A tyrosine, the only aromatic residue in the site, lies on a strand beside a helical surface where leucines alternate with charged side chains. It belongs to the target, a type II toxin-antitoxin RelE family toxin from an uncultured Campylobacter species, and the binder is a nanobody. All structures and outcomes here come from computational prediction, not measurement, and real binding may differ.

Target sequence: MRWRTEYNEQVLKELARLDKVDAKMILSSIQEFADRFSPEYEKSLMASGKIKKLKSKRNLYRLRFRVFRVIYCKENEQLKILVIRIGHRKDVYENL

Starting nanobody: EVQLVESGGGLVQAGGSLRLSCVASGIMDDDRLMAWYRQPPGNERDWVATIISRSTAYADSVKGRFTVSRDNAKNTLYLQMNSLEPEDTATYYCWDVKYDIWGQGTLVTVSS

In silico complex, binder last:
Amino acid sequence: MRWRTEYNEQVLKELARLDKVDAKMILSSIQEFADRFSPEYEKSLMASGKIKKLKSKRNLYRLRFRVFRVIYCKENEQLKILVIRIGHRKDVYENL
Amino acid sequence: EVQLVESGGGLVQAGGSLRLSCVASGIMDDDRLMAWYRQPPGNERDWVATIISRSTAYADSVKGRFTVSRDNAKNTLYLQMNSLEPEDTATYYCWDVKYDIWGQGTLVTVSS
Repeated sequence: MRWRTEYNEQVLKELARLDKVDAKMILSSIQEFADRFSPEYEKSLMASGKIKKLKSKRNLYRLRFRVFRVIYCKENEQLKILVIRIGHRKDVYENL
Repeated sequence: EVQLVESGGGLVQAGGSLRLSCVASGIMDDDRLMAWYRQPPGNERDWVATIISRSTAYADSVKGRFTVSRDNAKNTLYLQMNSLEPEDTATYYCWDVKYDIWGQGTLVTVSS
């Protein structure tokens, strides 16, 4: 079963303020991840360090891309994209 | 080759409603981020609303009054505008992230 992707409103607002080239790159990267998503794929990315389960009450995960990071959760067979951050790693955690 | 065509603009009294359409060439699907922008006379182009899949976001100035929606079978993006104010007067453009293209725009004029 293919998981659907949802985006937090704040993420969409942030994307609207980026250069269109950057917004396109970020969306394409997230969509490629979502298209391939499975428990097996997620586990392999955790093993390689690209995904880390965050210590939080909401079962949050951080996914690293080359130039940005995403915080997501899994609810009702949906991937919910909660935060995006370009650049500095520590800022991603501080906005939860 | 890839085109966006806006329509539905016009003159409307304050408090009125309009529905804008943006017809896209090519296949529209849930993975395409589409957006509405507007350019008031003599001003910069401002973001209005975004839709991807079932997720939407709105500029604070239009939240609660405007609704973005999409009909993938018709390759059409919509903007329902209610409770229009003179400050909503602008040329409205749709934007497609996949092709990074804009339509020609449709003028909305809201009279007091």

Numbering is sequential along each chain and follows no antibody scheme. In the starting model, the binder's CDR2 lies against target Y7 and L12, CDR1 approaches target R2, R4 and Q31, and CDR3 meets target K20, K24 and L27. Each step edits the incumbent, the best design so far, and is compared with it.

The first step is D100N in CDR3, where the aspartate only grazes target K20. In silico, D100N should raise affinity for the target, and it becomes the incumbent. The asparagine brushes target K20 and V21, while binder I52 gains packing against target L27. Removing a negative charge beside a lysine is not an obvious benefit, and these light contacts leave the gain largely unexplained.

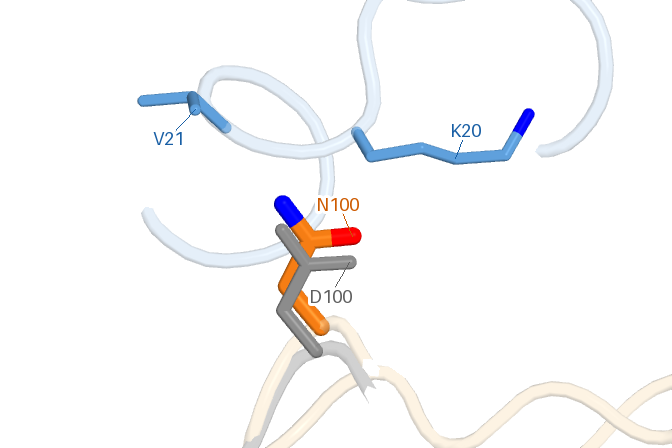
D100N beside target K20 and V21, with the old side chain gray, the new one orange and target residues blue. Here and below, any dashes link polar atoms that lie close in one sampled model; the description keeps to bonds found in a majority of the models.

Next, S53L and S55W change CDR2. S53 barely reaches target T5, whereas S55 packs against target Y7 and hydrogen-bonds to its backbone. The predicted effect on binding is a sharp reduction, and both edits are dropped. No reliable pose emerges. Large hydrophobic groups may fit poorly against this polar strand, though either edit could be responsible.

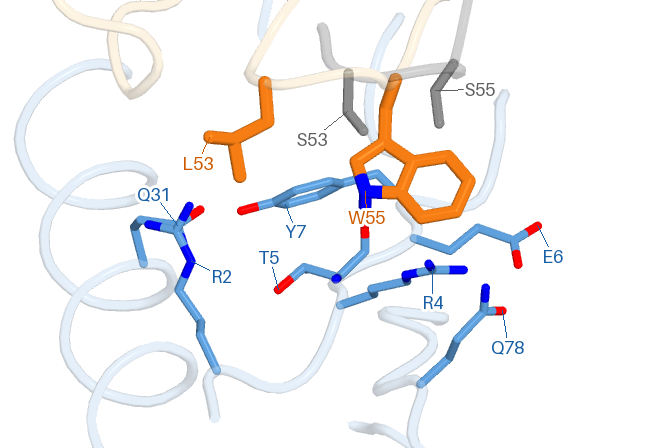
S53L and S55W near target R4, T5, E6 and Y7.

S53N alone follows, at the same serine beside target T5. In simulations of the complex, the variant binds about as favorably as the incumbent, which stays. The asparagine hydrogen-bonds to the backbone of target T5, perhaps only repaying the cost of displacing water.

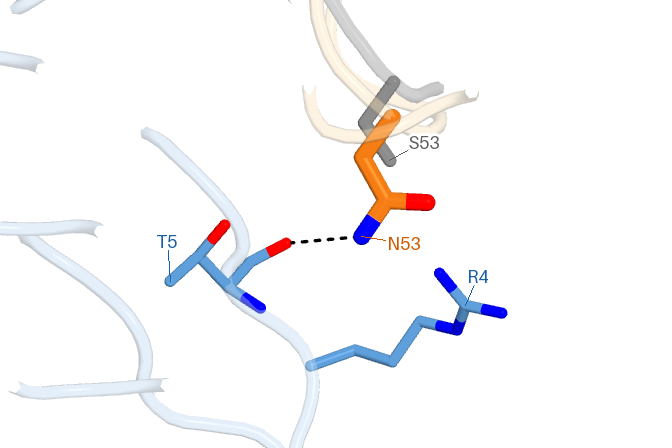
S53N beside target R4 and T5.

The next step pairs S53N with V97A, shortening a CDR3 valine that packs against target K24 and L27. The pair should raise computed affinity, and both edits are carried forward. N53 again bonds to the target T5 backbone. A97 barely reaches the valine's partners, binder N100 now packs on target K20, and binder I52 leaves target L27. Since S53N alone was neutral, the gain points to V97A, possibly in concert with it. The smaller side chain may let CDR3 settle differently.

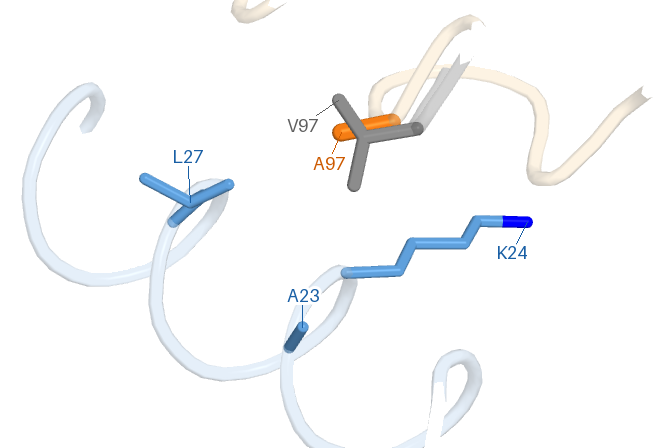
V97A beside target A23, K24 and L27.

S55R replaces the serine that holds target Y7 through packing and a backbone hydrogen bond. What this does to predicted binding is essentially nothing, so it is not kept. The arginine gives up target Y7 but packs against target E6 and forms a salt bridge with it, apparently an even trade.

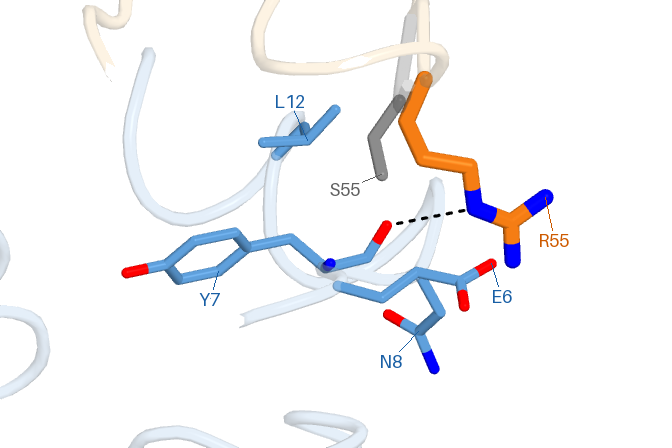
S55R near target E6, Y7, N8 and L12.

D29I, D31N and R54S come together. In CDR1, D29 has no lasting target contact, and D31 packs on target Q31 near the like-charged target D35. In CDR2, R54 sits close to another positive charge, target R4. In silico, these edits should lower affinity greatly, and the incumbent stands. Binder S54 and S55 hydrogen-bond to target E6, but N31 only skims target R4, I29 finds no steady partner, and N100 loses its packing on target K20. Removing CDR1's acidic groups may reshape the loop, but no single edit can be blamed.

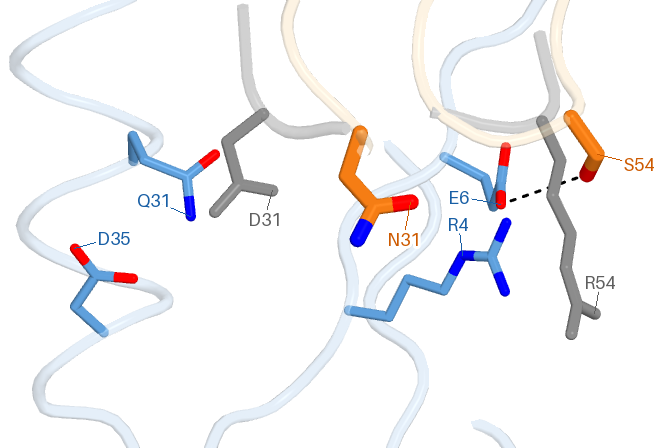
D31N and R54S near target R4, E6, Q31 and D35.

D31N is then combined with R32H. The aspartate rests on target Q31, while the arginine has no consistent contact. The modelled variant binds about as well as the incumbent and is set aside. N31 keeps the packing on target Q31, and H32 remains unengaged. D31N is therefore unlikely to explain the previous loss by itself.

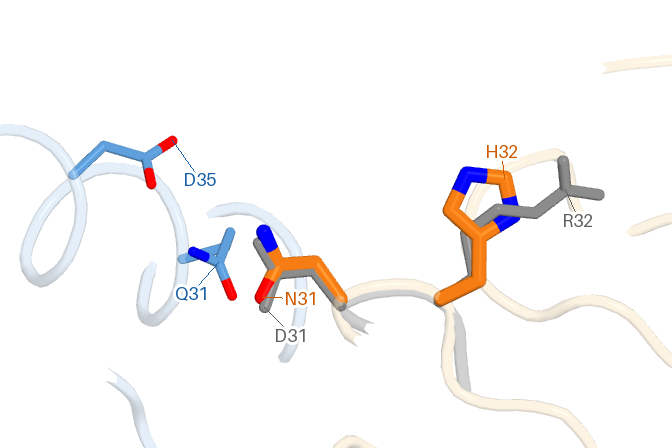
D31N and R32H, with target Q31 and D35.

R54E reverses the charge facing target R4, while A57S alters a CDR2 alanine packed against target E9 and L12. The pair is predicted to reduce binding severely and is discarded. E54 forms no lasting contact, although binder N53 gains a hydrogen bond to target R4. S57 keeps only target L12, and binder S55 loses its packing on target Y7. The glutamate may be unwelcome near target E6, or the hydroxyl may suit the alanine's niche poorly.

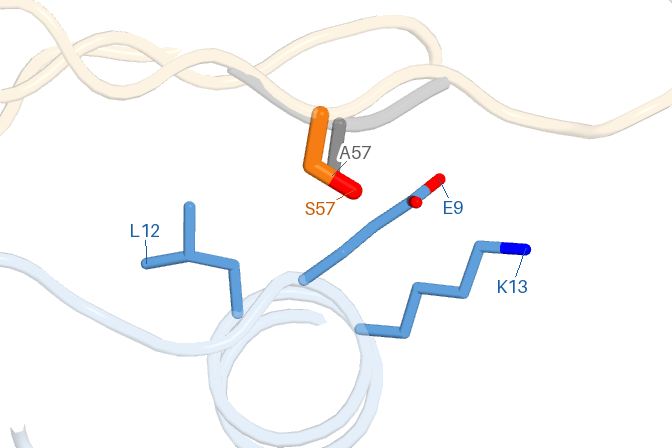
A57S beside target E9, L12 and K13.

D31E lengthens the acid on target Q31, and T56Y enlarges a CDR2 residue that just brushes target E9 and L12. In simulations, this variant binds as favorably as the incumbent, so neither edit stays. E31 forms a salt bridge with target R2 and a hydrogen bond with target Q31, but remains near target D35, whose repulsion may offset them. Y56 stays peripheral.

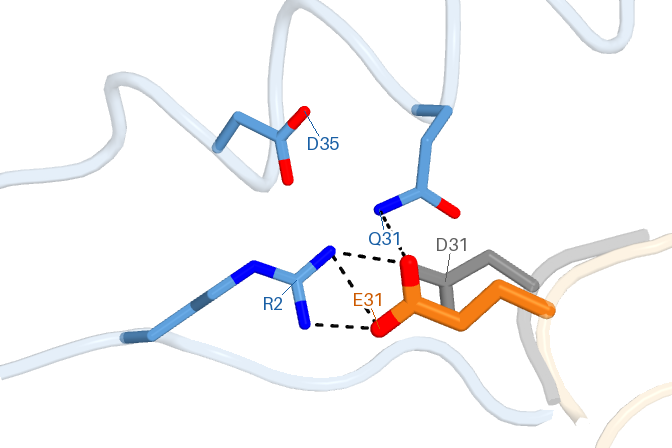
D31E among target R2, Q31 and D35.

The following step combines T50M, Y58R and A97E. In CDR2, T50 packs on target L12 and Y58 skims target E9 and K13, while A97 lightly touches target K24 and L27. In silico, the edits should lower affinity, and they are dropped. M50 also reaches target A16, R58 stays marginal, and E97 packs on target K24 and L27. However, binder K63 loses its salt bridge with target E9, and N100 its packing on target K20. Refilling position 97 may undo the earlier gain, though the other edits could contribute.

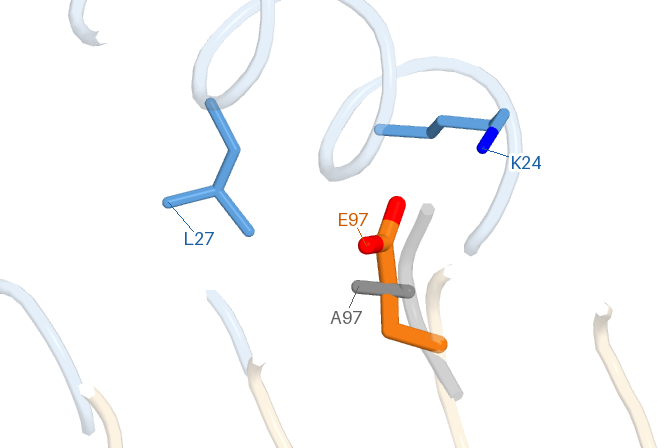
A97E beside target K24 and L27.

L33F, N53Y and K98T span the CDRs. L33 packs on target L27, N53 bonds to the target T5 backbone, and K98 grazes target K24. Their computed effect is a steep fall in binding, leaving the incumbent in place. Yet contacts multiply: F33 reaches target L12, L15 and L27, Y53 hydrogen-bonds to target R2 and Q31, and T98 bonds through its backbone to target K24. Only the loss of N53's backbone bond offers an evident cost, so the contacts explain little of the fall.

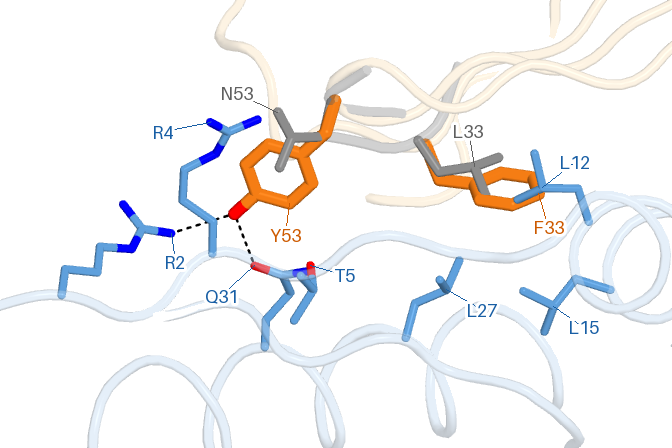
L33F and N53Y near target R2, T5, L12, L15, L27 and Q31.

L33G, I52Y and N53K alter the leucine on target L27, the isoleucine on target Y7 and L12, and the asparagine at target T5. The variant binds far less favorably in simulation and is not retained. It has no dependable pose. Plausibly, glycine removes hydrophobic cover, tyrosine crowds its neighbors, or lysine is repelled by target R4.

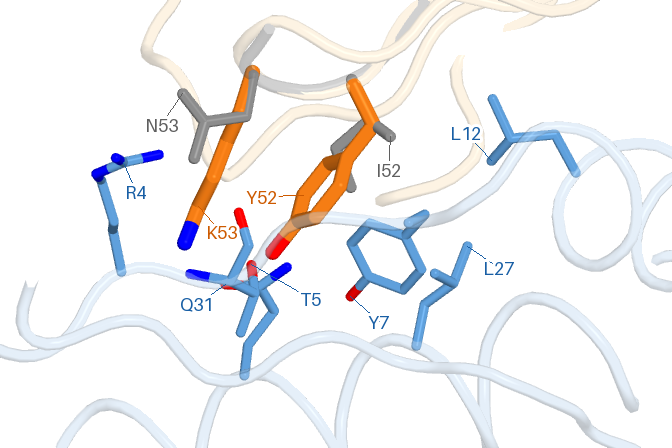
I52Y and N53K laid onto the earlier design's pose, near target R4, T5, Y7 and L12.

A57K changes the alanine against target E9 and L12, and N100D restores aspartate where asparagine packs on target K20. In silico, the pair should lower affinity drastically, and the incumbent holds. Again the complex cannot be placed with confidence. The starting design docked with D100, so suspicion falls mainly on a long lysine in the alanine's small space.

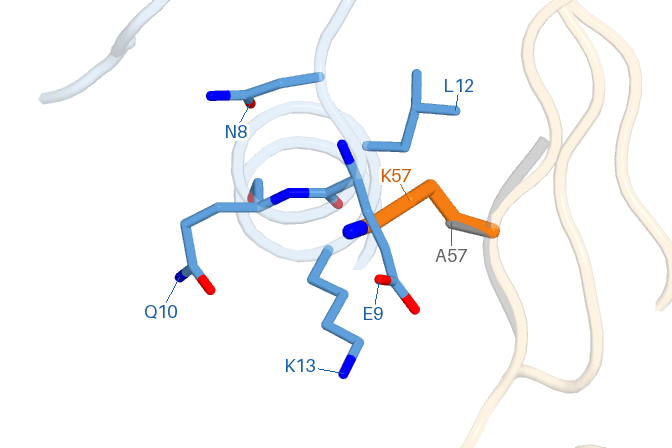
A57K laid onto the earlier design's pose, near target E9, L12 and K13.

N53M, Y58N and Y99R replace the hydrogen-bonding partner of the target T5 backbone and tyrosines that skim target E9 and K13 (Y58) and K24 (Y99). The expected effect on binding is a large reduction, and none is kept. M53 barely meets target T5, the other replacements stay marginal, and binder K63 loses its salt bridge to target E9. The lost polar contacts may matter, as may a new positive charge near target K24.

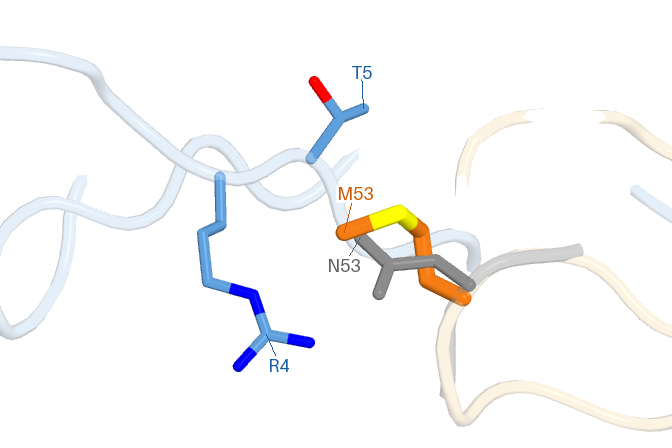
N53M beside target R4 and T5.

I52Y is now paired with R54W, changing the isoleucine on target Y7 and L12 and the arginine near target R4. In simulations, the variant binds much less favorably and is discarded. Y52 keeps target Y7 and hydrogen-bonds to target T5 but leaves target L12, while W54 hardly reaches target R4. Binder S55 and D31 lose their packing on target Y7 and Q31, respectively, suggesting that the added bulk displaces the loops.

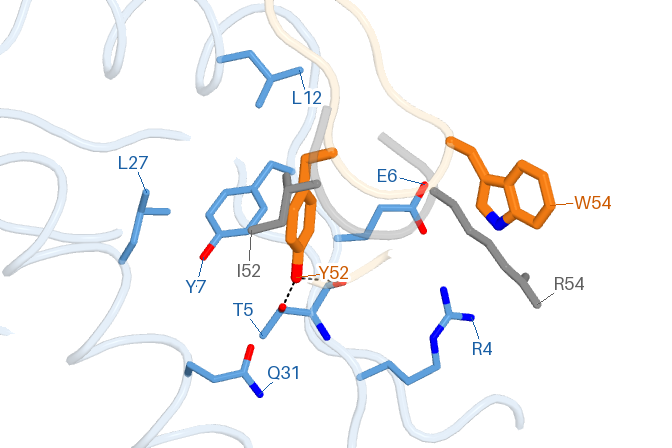
I52Y and R54W near target R4, T5, E6, Y7 and L12.

M28T and R32H change CDR1 residues with no steady target contact, and R54S removes the charge near target R4. In silico, this combination should raise affinity, and it becomes the incumbent. T28 and H32 remain unengaged, and binder N100 loses its packing on target K20. S54 hydrogen-bonds to target E6, and binder N53 to target R4. Relief of repulsion is a plausible contributor, but R54S is never tested alone and was also in the much poorer variant carrying D29I and D31N, so any benefit depends on context.

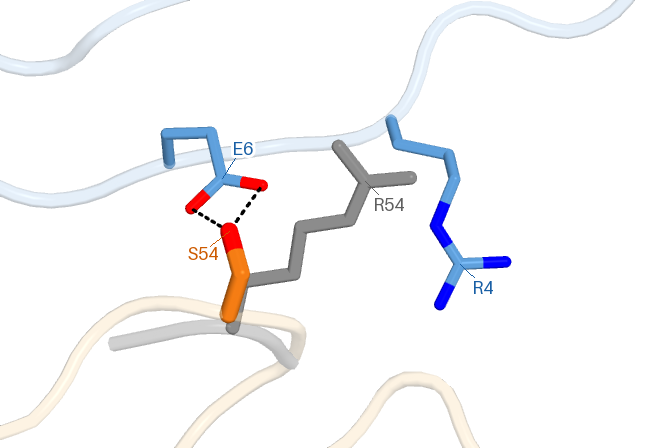
R54S beside target R4 and E6.

D31A trims an aspartate that, in this incumbent, forms a salt bridge with target R2 and hydrogen-bonds to target Q31 while lying near target D35. What it does to modelled binding is essentially nothing, and D31 stays. The alanine only brushes target R2 and Q31, and binder N53 loses hydrogen bonds to target R4 and T5. Escaping the repulsion from target D35 may compensate.

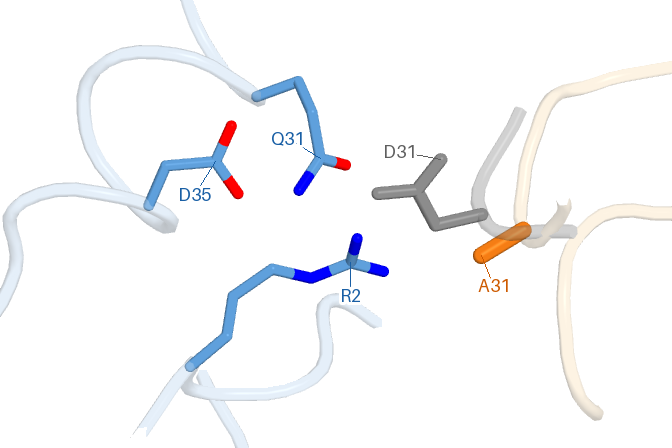
D31A among target R2, Q31 and D35.

The best design overall carries M28T, R32H, S53N, R54S, V97A and D100N. It is predicted to bind far better than the start, with a confidently modelled interface.

Final nanobody: EVQLVESGGGLVQAGGSLRLSCVASGITDDDHLMAWYRQPPGNERDWVATIINSSTAYADSVKGRFTVSRDNAKNTLYLQMNSLEPEDTATYYCWDAKYNIWGQGTLVTVSS

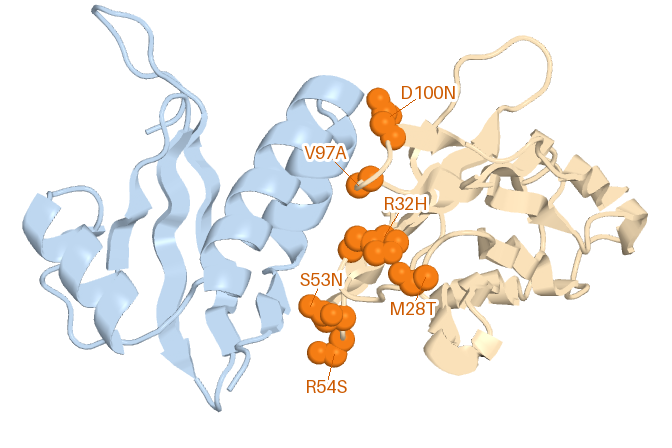
The final complex, with the target pale blue, the binder pale orange and side chains that differ from the start as orange spheres.

The predictions favor a binder that meets the target's strand, R4 through Y7, with small polar side chains: asparagine at 53 and serines at 54 and 55. Compact residues cover the hydrophobic patch, with binder I52 on target Y7, T50 and A57 on target L12, and L33 on target L27. The framework, never edited here, supplies Y37, W95 and W102 around target K20, W47 against target K13 and A16, and salt bridges from D60 and K63 to target K13 and E9. In CDR3, the models prefer alanine at 97 and asparagine at 100, while position 31 tolerates varied chemistry.

The predictions disfavor combinations that put large side chains at binder positions 52 to 54, tryptophan at 55, or replacements for L33 or A57, although these edits were only tried alongside others. On this target, added contacts alone are a poor guide to predicted affinity.